The target is ubiquitin-related modifier 1.

Target sequence: MAAPATVTVDVEFSGGLELLFGNVRRHRVTLPASKPDSEGAAKSTPDSASSPTANASSSPADVEFLIDYLARNLLKERVELFVENGSVRPGILVLINNTDWELEGEGEYVLQPNDEIVFISTLHGG

Starting nanobody, numbered sequentially along its chain: QVQLQESGGGLVQAGGSLRLSCAASGTTDGINEMGWYRQAPGKEREFVAAIYWNGLTNYADSVKGRFTISRDNAKNTVYLQMNSLKPEDTAVYYCAVDRINRERVSYYPYWGQGTQVTVSS

Co-folded model of the target and the binder:
């Protein structure tokens, strides 16, 4: 157990999203530093699923995992107002360290300690 | 590049009313949220009220029912109507504006210089 089992990031909700999270804008969130491999990894090859390095090192916690974690553990109600089709609902902007997540790999961006992740509800089409 | 001009602060007796204004100028397209925070001497700045892009509002529990936030979109101005003022409402009130540029996807929080509200007992 030499490496940390968790990663801690700062999450901010804005534009009204904070209302879905108990009216708290900023959260210091600690989540597992590794995520399970995709459902395909569980299909029939126990050696790939049982390998510590295959899941622990090749599947680090990313923004997609953070979104799922937030929806399951911090969201108070109405998951459909935050998540759609496995990602944030359209009209929610995501910033990773003040940079559009599209420039950082979107949901595949690997979380780093003390990253600042901001979710902002905005006007659609605007 | 958003400039904020606050006004309406002052001295008022407990039970009185004040109306704060904050006019935003400069690059004002993409304003997503406008709001008010306050800071009493020796305390941390605390949230007071916000009005969002979709017209929804949010209030701190300590001001619900006494304060009303509103916005004039044509003037890019946010107002805070403060009624039934109490000595504990004494603070510097700061206007805050969050601007989003959707084309570059950037987020810019702006703060005013603050306006003093003093409520005497």
């Amino acid at each position: 157990m030499a490496a940390p089992a968790t990663v801690t990031v700062d999450v901010e909700f804005s534009g009204g999203l904070e209302l879905l999270f108990g009216n708290v804008r900023r959260h210091r969130v600690t989540l597992p530093a590794s995520k399970p491999d995709s459902e395909g990894a569980a299909k029939s090859t126990p050696d790939s699923a049982s390998s510590p390095t295959a899941n622990a090192s090749s599947s680090p916690a990313d923004v997609e995992f953070l979104i799922d974690y937030l929806a399951r553990n911090l969201l108070k109600e109405r998951v459909e107002l935050f998540v759609e089709n496995g990602s944030v609902r359209p009209g929610i902007l995501v910033l990773i360290n003040n940079t559009d997540w599209e420039l950082e790999g979107e949901g595949e961006y690997v979380l780093q300690p003390n990253d600042e992740i901001v979710f902002i509800s905005t006007l659609h089409g605007g | 590049q958003v400039q904020l001009q606050e006004s309406g602060g002052g001295l008022v007796q407990a039970g009185g009313s004040l109306r704060l204004s904050c006019a935003a100028s400069g690059t004002t397209d993409g304003i997503n949220e406008m709001g008010w925070y306050r800071q009493a001497p020796g305390k941390e700045r605390e949230f007071v009220a916000a009005i969002y892009w979709n017209g929804l509002t949010n209030y701190a529990d300590s001001v619900k029912g006494r304060f009303t936030i509103s916005r004039d979109n044509a003037k890019n101005t946010v107002y805070l109507q403060m009624n039934s003022l109490k000595p504990e409402d004494t603070a510097v009130y700061y206007c805050a504006v969050d601007r989003i540029n959707r084309e570059r996807v950037s987020y810019y929080p702006y703060w005013g210089q603050g306006t003093q509200v003093t409520v005497s007992s």

All structures and binding outcomes described here are computed predictions, not measurements.

## Variant 1: Y52F + Y107R

The binder's Tyr52, in CDR2, rests on target Gly15, Gly16 and Glu18 and hydrogen-bonds to that glutamate. Its Tyr107, in CDR3, lies against target strand residues Leu95 and Ile120. With Y52F + Y107R, the variant ranks worse, so the starting sequence remains the working design. No reliable complex is predicted. Losing the hydroxyl that bonds to Glu18 could be responsible, as could placing a charge on a hydrophobic patch.

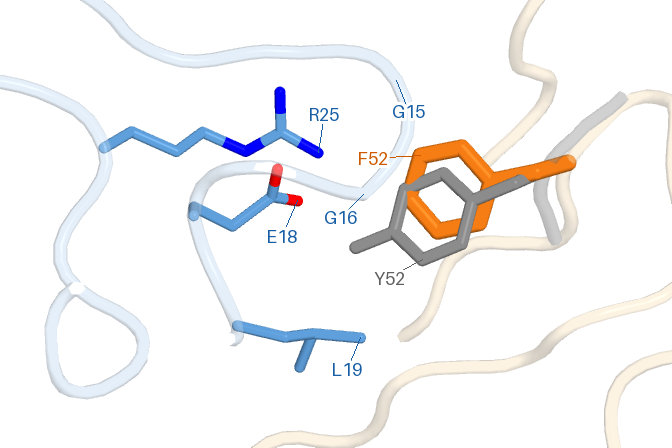
Y52F laid onto the earlier pose, with the old side chain gray, the new one orange, and target residues including Gly15, Gly16 and Glu18 blue. The close-ups each come from a single predicted structure, whose polar contacts are dashed; the text goes by what most predictions agree on, which may be fewer bonds.

## Variant 2: N32T + Y52K

N32T + Y52K replaces the same CDR2 tyrosine along with CDR1's Asn32, which hydrogen-bonds to the backbone of target Ser121 and touches Thr122. Predicted binding is far weaker, and the pair is dropped. The binder's position becomes uncertain. A flexible lysine is probably a poor substitute for a flat ring over the target's glycines, though the threonine may contribute.

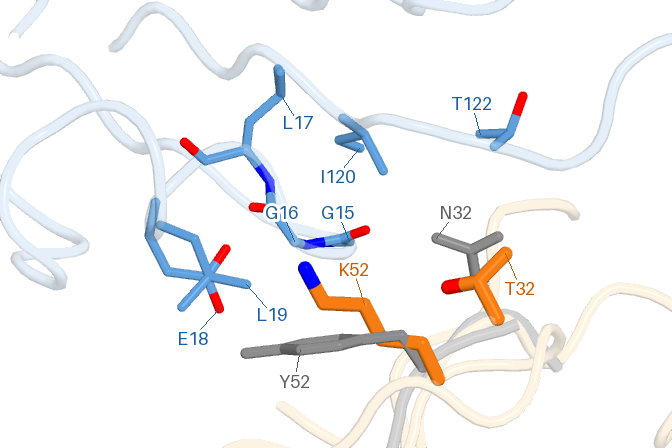
N32T + Y52K laid onto the earlier pose, near target Gly15, Glu18 and Thr122.

## Variant 3: R102Y + S106T

Both changes in R102Y + S106T fall in CDR3, where Arg102 only grazes target Thr122 and Leu123 and Ser106 has no lasting contact. Computed binding goes up, and this becomes the working design. Tyr102 now lies against target His124, while Thr106 still has no steady partner. Contact between the two rings is the likelier source of the gain, although the changes are not tested separately.

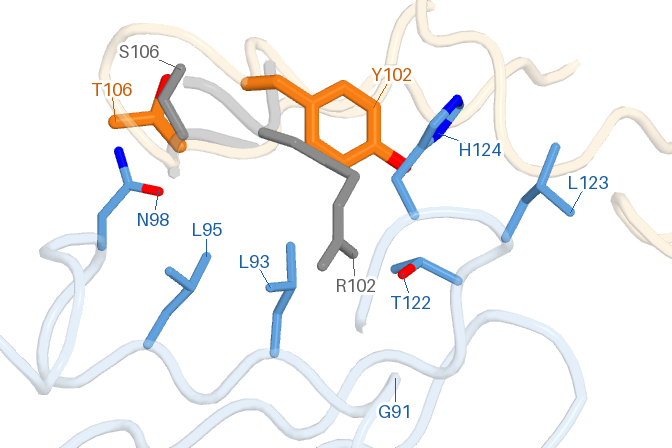
R102Y + S106T with target Asn98, Thr122, Leu123 and His124.

## Variant 4: N54D + Y107F

N54D + Y107F puts a charge in place of CDR2's Asn54, which makes no consistent contact, and removes the hydroxyl from the ring covering target Leu95 and Ile120. The variant ranks far worse and is set aside. There is no trustworthy pose to inspect. Position 107 may need a hydrogen-bond donor on its ring, but that effect cannot be separated from the aspartate's.

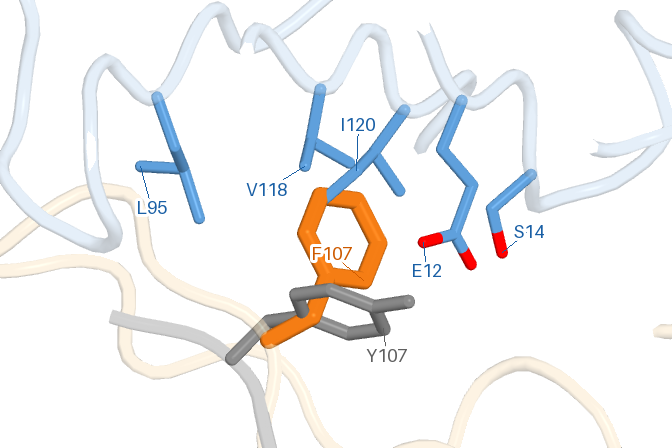
Y107F laid onto the earlier pose, beside target Glu12, Ser14, Leu95 and Ile120.

## Variant 5: N32Q + Y107T

In N32Q + Y107T, the amide that bonds to target Ser121 is lengthened, and a small side chain replaces the ring on target Leu95 and Ile120. Computed binding goes down sharply, so neither change is kept. The model finds no dependable placement, perhaps because threonine covers too little of the strands or glutamine overshoots the backbone.

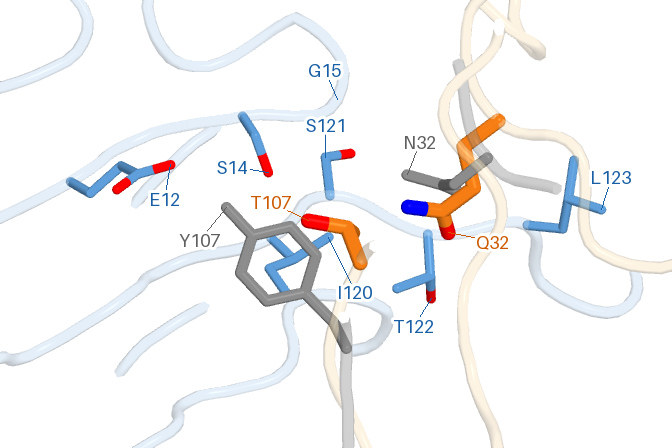
N32Q + Y107T with target Ser14, Ile120, Ser121 and Thr122.

## Variant 6: Y102R + P109I

Y102R + P109I restores arginine where the binder's tyrosine meets target His124 and replaces a CDR3 proline that has no steady contact. Predicted binding is weaker, and the working design stands. Arg102 only brushes His124, and binder Ile100 and Val105 both lose contact with target Leu93. This fits a useful role for the tyrosine, though removing the proline may also loosen the loop.

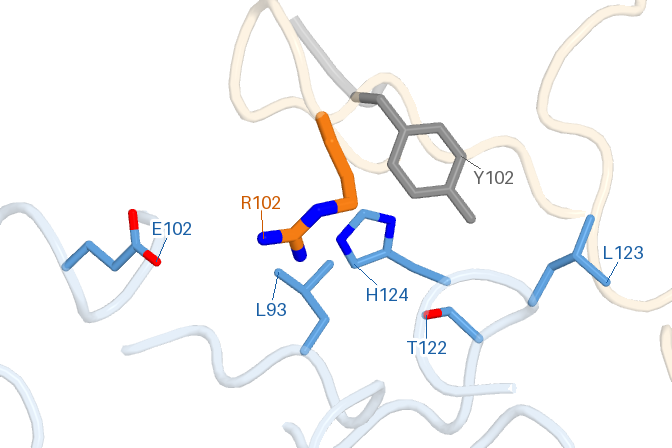
Y102R with target Leu93, Thr122, Leu123 and His124.

## Variant 7: V105L + Y107W

V105L + Y107W enlarges two CDR3 residues: Val105, which touches target Leu93 and Asp100, and Tyr107, on target Leu95 and Ile120. The pair ranks far worse and is discarded. No convincing complex emerges. One or both side chains may fit poorly in this arrangement of the loop, but there are no contacts to show which.

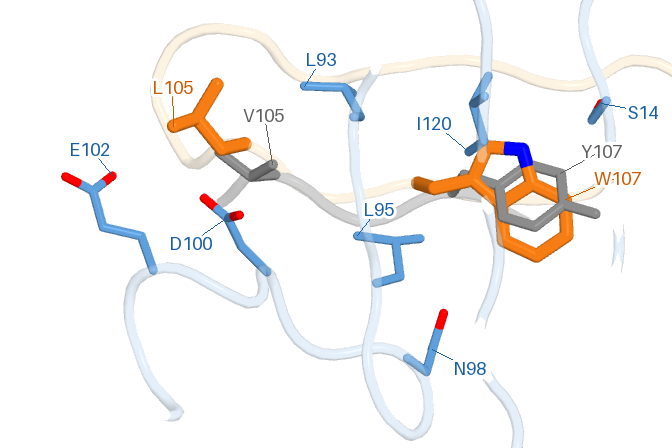
V105L + Y107W with target Leu93, Leu95, Asp100 and Ile120.

## Variant 8: Y52F + Y107W

Y52F + Y107W keeps both binder positions aromatic, removing the hydroxyl that bonds to target Glu18 and widening the ring over target Leu95 and Ile120. Predicted binding is much weaker, and both tyrosines stay. The pose is again unresolved. Both variants carrying Phe52 have lost ground, which suggests that the bond to Glu18 matters, though neither isolates it.

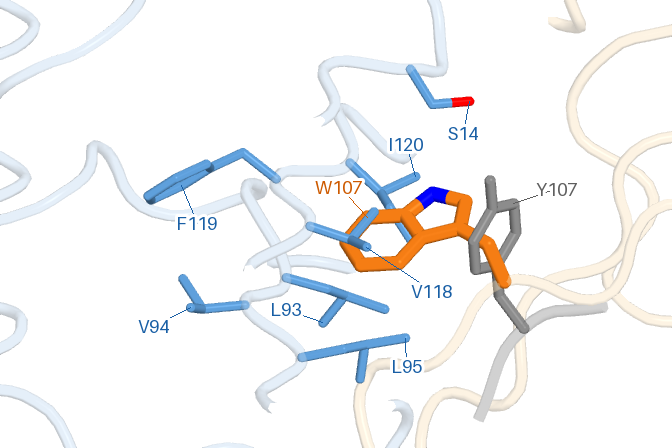
Y107W laid onto the earlier pose, near target Leu95, Val118 and Ile120.

## Variant 9: I100G + Y107D

Ile100 in CDR3 sits against target Leu93 and Thr122. I100G + Y107D removes that side chain and puts an acid in place of the ring on target Leu95 and Ile120. Computed binding goes down steeply, leaving the working design unchanged. The binder cannot be placed with confidence, plausibly because both changes strip nonpolar cover from the target's strands.

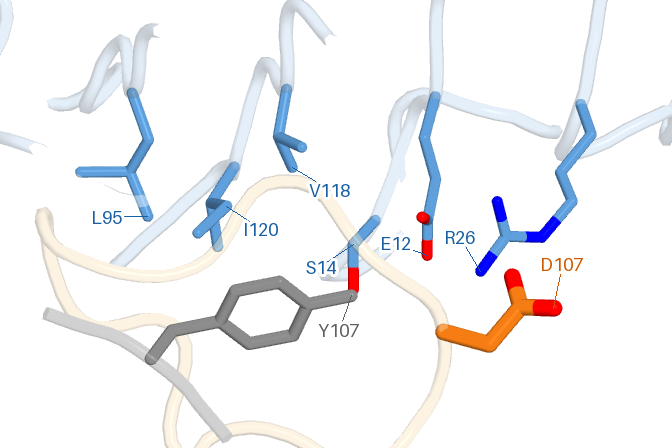
Y107D laid onto the earlier pose, near target Glu12, Leu95 and Ile120.

## Variant 10: N32I + N54D

N32I + N54D replaces the binder's Asn32, which bonds to target Ser121 and touches Thr122, and its Asn54, which has no regular partner. The variant ranks far better and becomes the working design.

Asp54 presses against target His124 and hydrogen-bonds to it, while Ile32 only skims target Ser14, Gly15 and Ile120. Other contacts shift too. Binder Phe47, Tyr52 and Trp53 gain packing on target Asn23, His124 and Gly15, respectively. In exchange, Tyr52 no longer packs against target Glu18, Trp53 loses its bond to the target's Ser121 backbone, and binder Asn58 leaves target Leu19.

A carboxylate is a good partner for histidine, which may explain part of the gain. Yet N54D also appears in variant 4, so its presence alone is no guarantee.

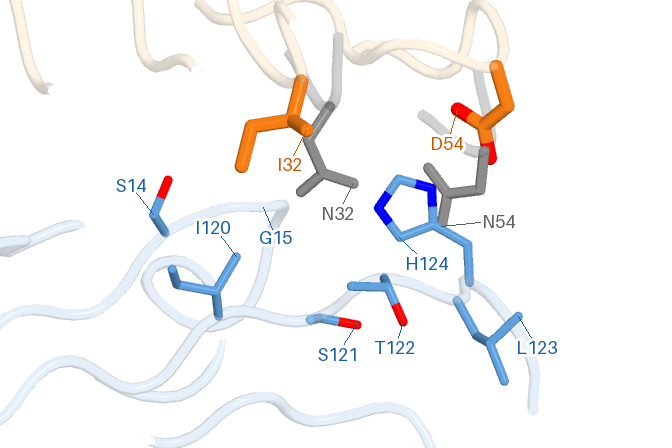
N32I + N54D with target Ser14, Gly15, Ile120 and His124.

## Variant 11: V105I + Y107W

V105I + Y107W acts on a CDR3 whose contacts have moved. Val105 now touches only target Asp100. Tyr107 lies across target Glu12, Ser14, Val118 and Ile120, hydrogen-bonds to Glu12 and Arg25, and has a backbone hydrogen bond with Asn98. Predicted binding is stronger, and both changes enter the working design.

Ile105 keeps the Asp100 contact. Trp107 retains the tyrosine's packing and backbone bond, but bonds to Ser14 in place of Glu12 and Arg25, while binder Glu33 loses its own bond to Ser14. The indole plausibly suits this partly polar surface by combining a broad face with an NH donor. Its poor showing in variants 7 and 8 suggests that its value depends on the surrounding interface or the accompanying change.

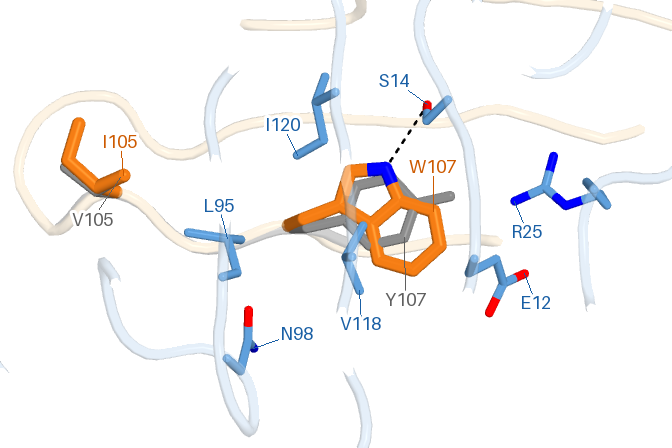
V105I + Y107W with target Glu12, Ser14, Asn98, Val118 and Ile120.

## Variant 12: I32M + Y59F

I32M + Y59F alters two lightly engaged binder residues: Ile32, near target Ser14, Gly15 and Ile120, and CDR2's Tyr59, which just reaches target Asn23. Computed binding goes down a long way, and the pair is dropped. No reliable pose results, and such faint contacts do not explain the loss. The branched isoleucine may help to shape CDR1.

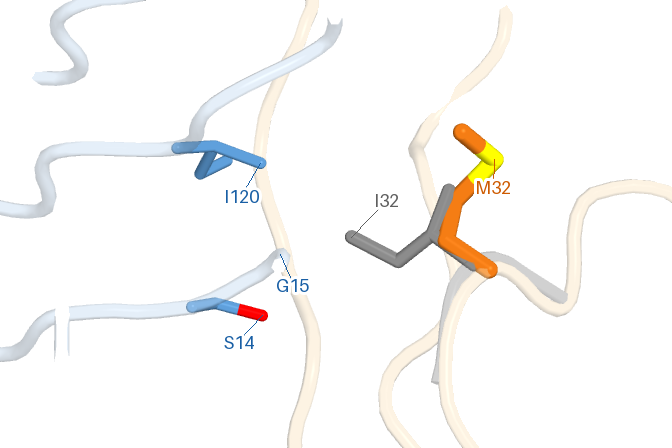
I32M laid onto the earlier pose, beside target Ser14, Gly15 and Ile120.

## Variant 13: E33Q + Y52R

Glu33 in CDR1 bonds to the backbone of target Gly15 but sits near the like-charged Glu18. Binder Tyr52 bonds to that glutamate and covers target Gly15, Gly16 and His124. E33Q + Y52R ranks far worse and is not kept.

Gln33 bonds to target Glu18 and the Gly16 backbone, and Arg52 to the backbones of target Gly15 and Leu123. New hydrogen bonds and relief of charge repulsion apparently cannot repay what is lost, most likely the tyrosine's packing.

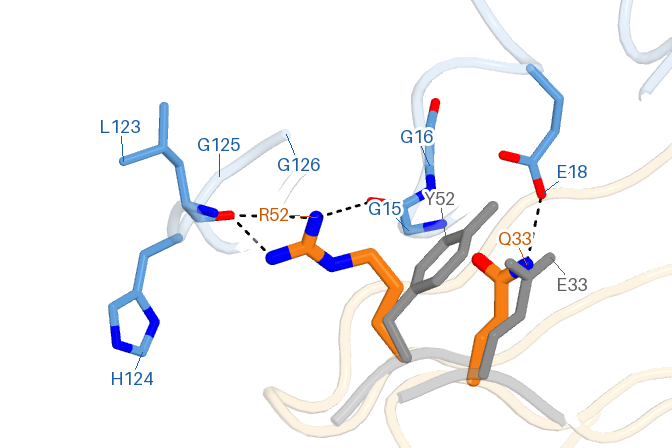
E33Q + Y52R with target Gly15, Gly16, Glu18 and Leu123.

## Variant 14: E33H + L56Y

E33H + L56Y introduces rings in place of the glutamate bonded to target Gly15 and of CDR2's Leu56, which leans on target His124. Predicted binding is far weaker, so the working design holds. The complex is too uncertain to give new contacts. Histidine may miss the backbone bond, or tyrosine may crowd the residues around His124.

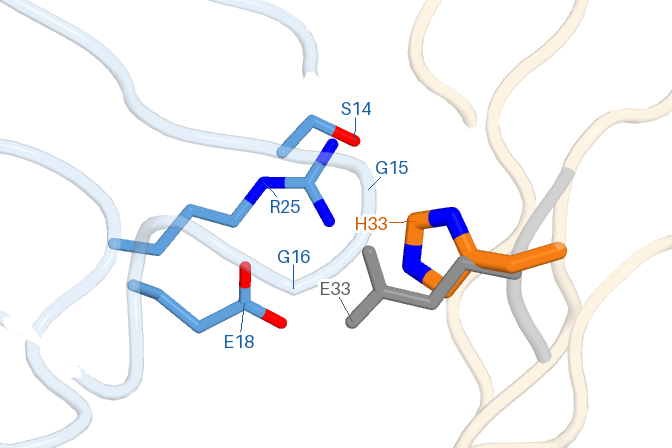
E33H with target Ser14, Gly15, Glu18 and Arg25.

## Variant 15: I32L + P109Y

I32L + P109Y moves the branch point of the side chain near target Ser14, Gly15 and Ile120, and replaces a proline that now grazes target Arg25. Computed binding goes down greatly, and neither change is retained.

Leu32 rests on Ile120, Tyr109 packs and hydrogen-bonds with Arg25, and binder Glu33 gains a salt bridge to that arginine. However, binder Ile100 leaves Ile120, Trp107 loses its bond to Ser14, and framework Trp111 leaves Arg25. The new contacts seem to displace more valuable ones.

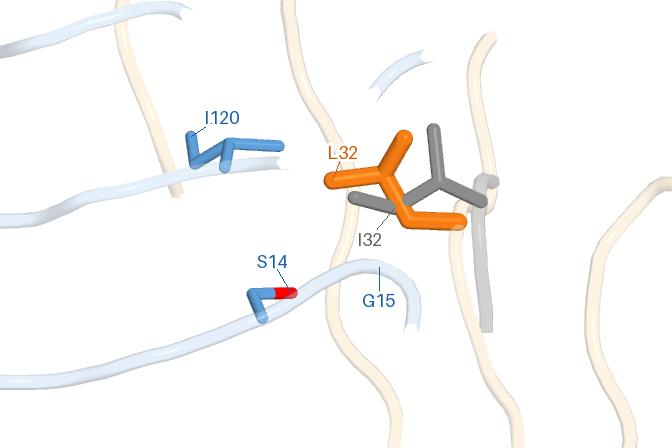
I32L with target Ser14, Gly15 and Ile120.

## Variant 16: T106S + Y108V

T106S + Y108V trims two CDR3 residues: Thr106, which now lies against target Asn98, and Tyr108, which scarcely reaches it. The variant ranks far worse and is set aside. The model settles on no clear arrangement. The threonine's methyl group may matter at Asn98, or the tyrosine may support the loop that presents Trp107.

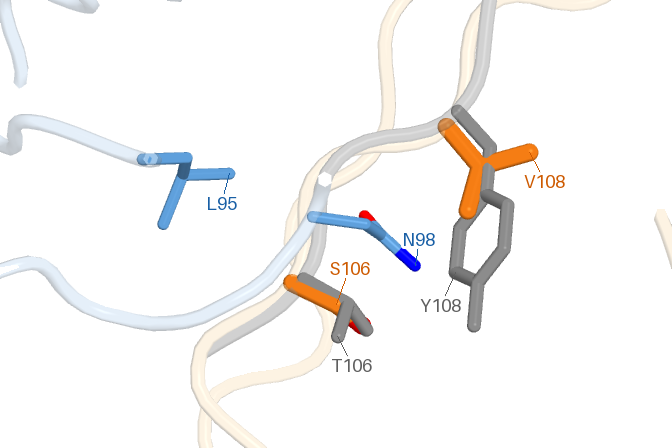
T106S + Y108V with target Leu95 and Asn98.

## What the target wants from a binder

The best design is variant 11, which carries N32I + N54D + R102Y + V105I + S106T + Y107W. It ranks far better than the starting nanobody, and its interface is predicted with confidence.

Final sequence: QVQLQESGGGLVQAGGSLRLSCAASGTTDGIIEMGWYRQAPGKEREFVAAIYWDGLTNYADSVKGRFTISRDNAKNTVYLQMNSLKPEDTAVYYCAVDRINYERITWYPYWGQGTQVTVSS

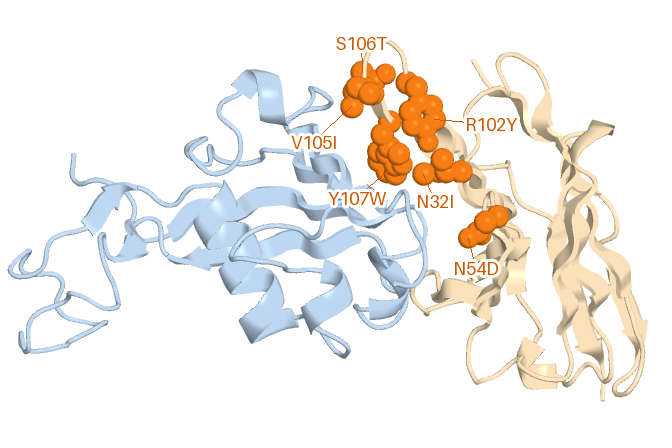
The whole final complex, with the target pale blue, the binder pale orange, and side chains that differ from the start as orange spheres.

Around the target's Gly15–Gly16 loop and His124, the predictions favor aromatic rings supported by well-placed polar groups. Binder Tyr52 and Trp53 supply the rings, with Tyr52 also bonding to target Glu18. Binder Asp54 and Leu56 give the histidine a hydrogen-bond partner and a nonpolar neighbor, and binder Glu33 holds the Gly15 backbone.

On the target's strands, they favor a large aromatic with a hydrogen-bond donor at binder position 107 and a hydrophobic isoleucine at 100. The binder's β-branched Ile105 and Thr106 meet target Asp100 and Asn98. Isoleucine is also favored at binder position 32 despite its light contact, while Tyr102 is retained without being a main contact in the final complex.

Elsewhere, target Arg25 forms a salt bridge with binder Asp98 and lies against framework Tyr37 and Trp111, and target Asn23 meets binder Phe47 and Asn58. None of these binder residues is varied, so their importance is inferred from the modelled structure.

The predictions disfavor variants that replace Tyr52, put small or charged residues or phenylalanine at 107, or gain contacts at the expense of established ones. Because the changes all come in pairs, each preference is provisional, and a residue that fares poorly in one setting may be favored in another.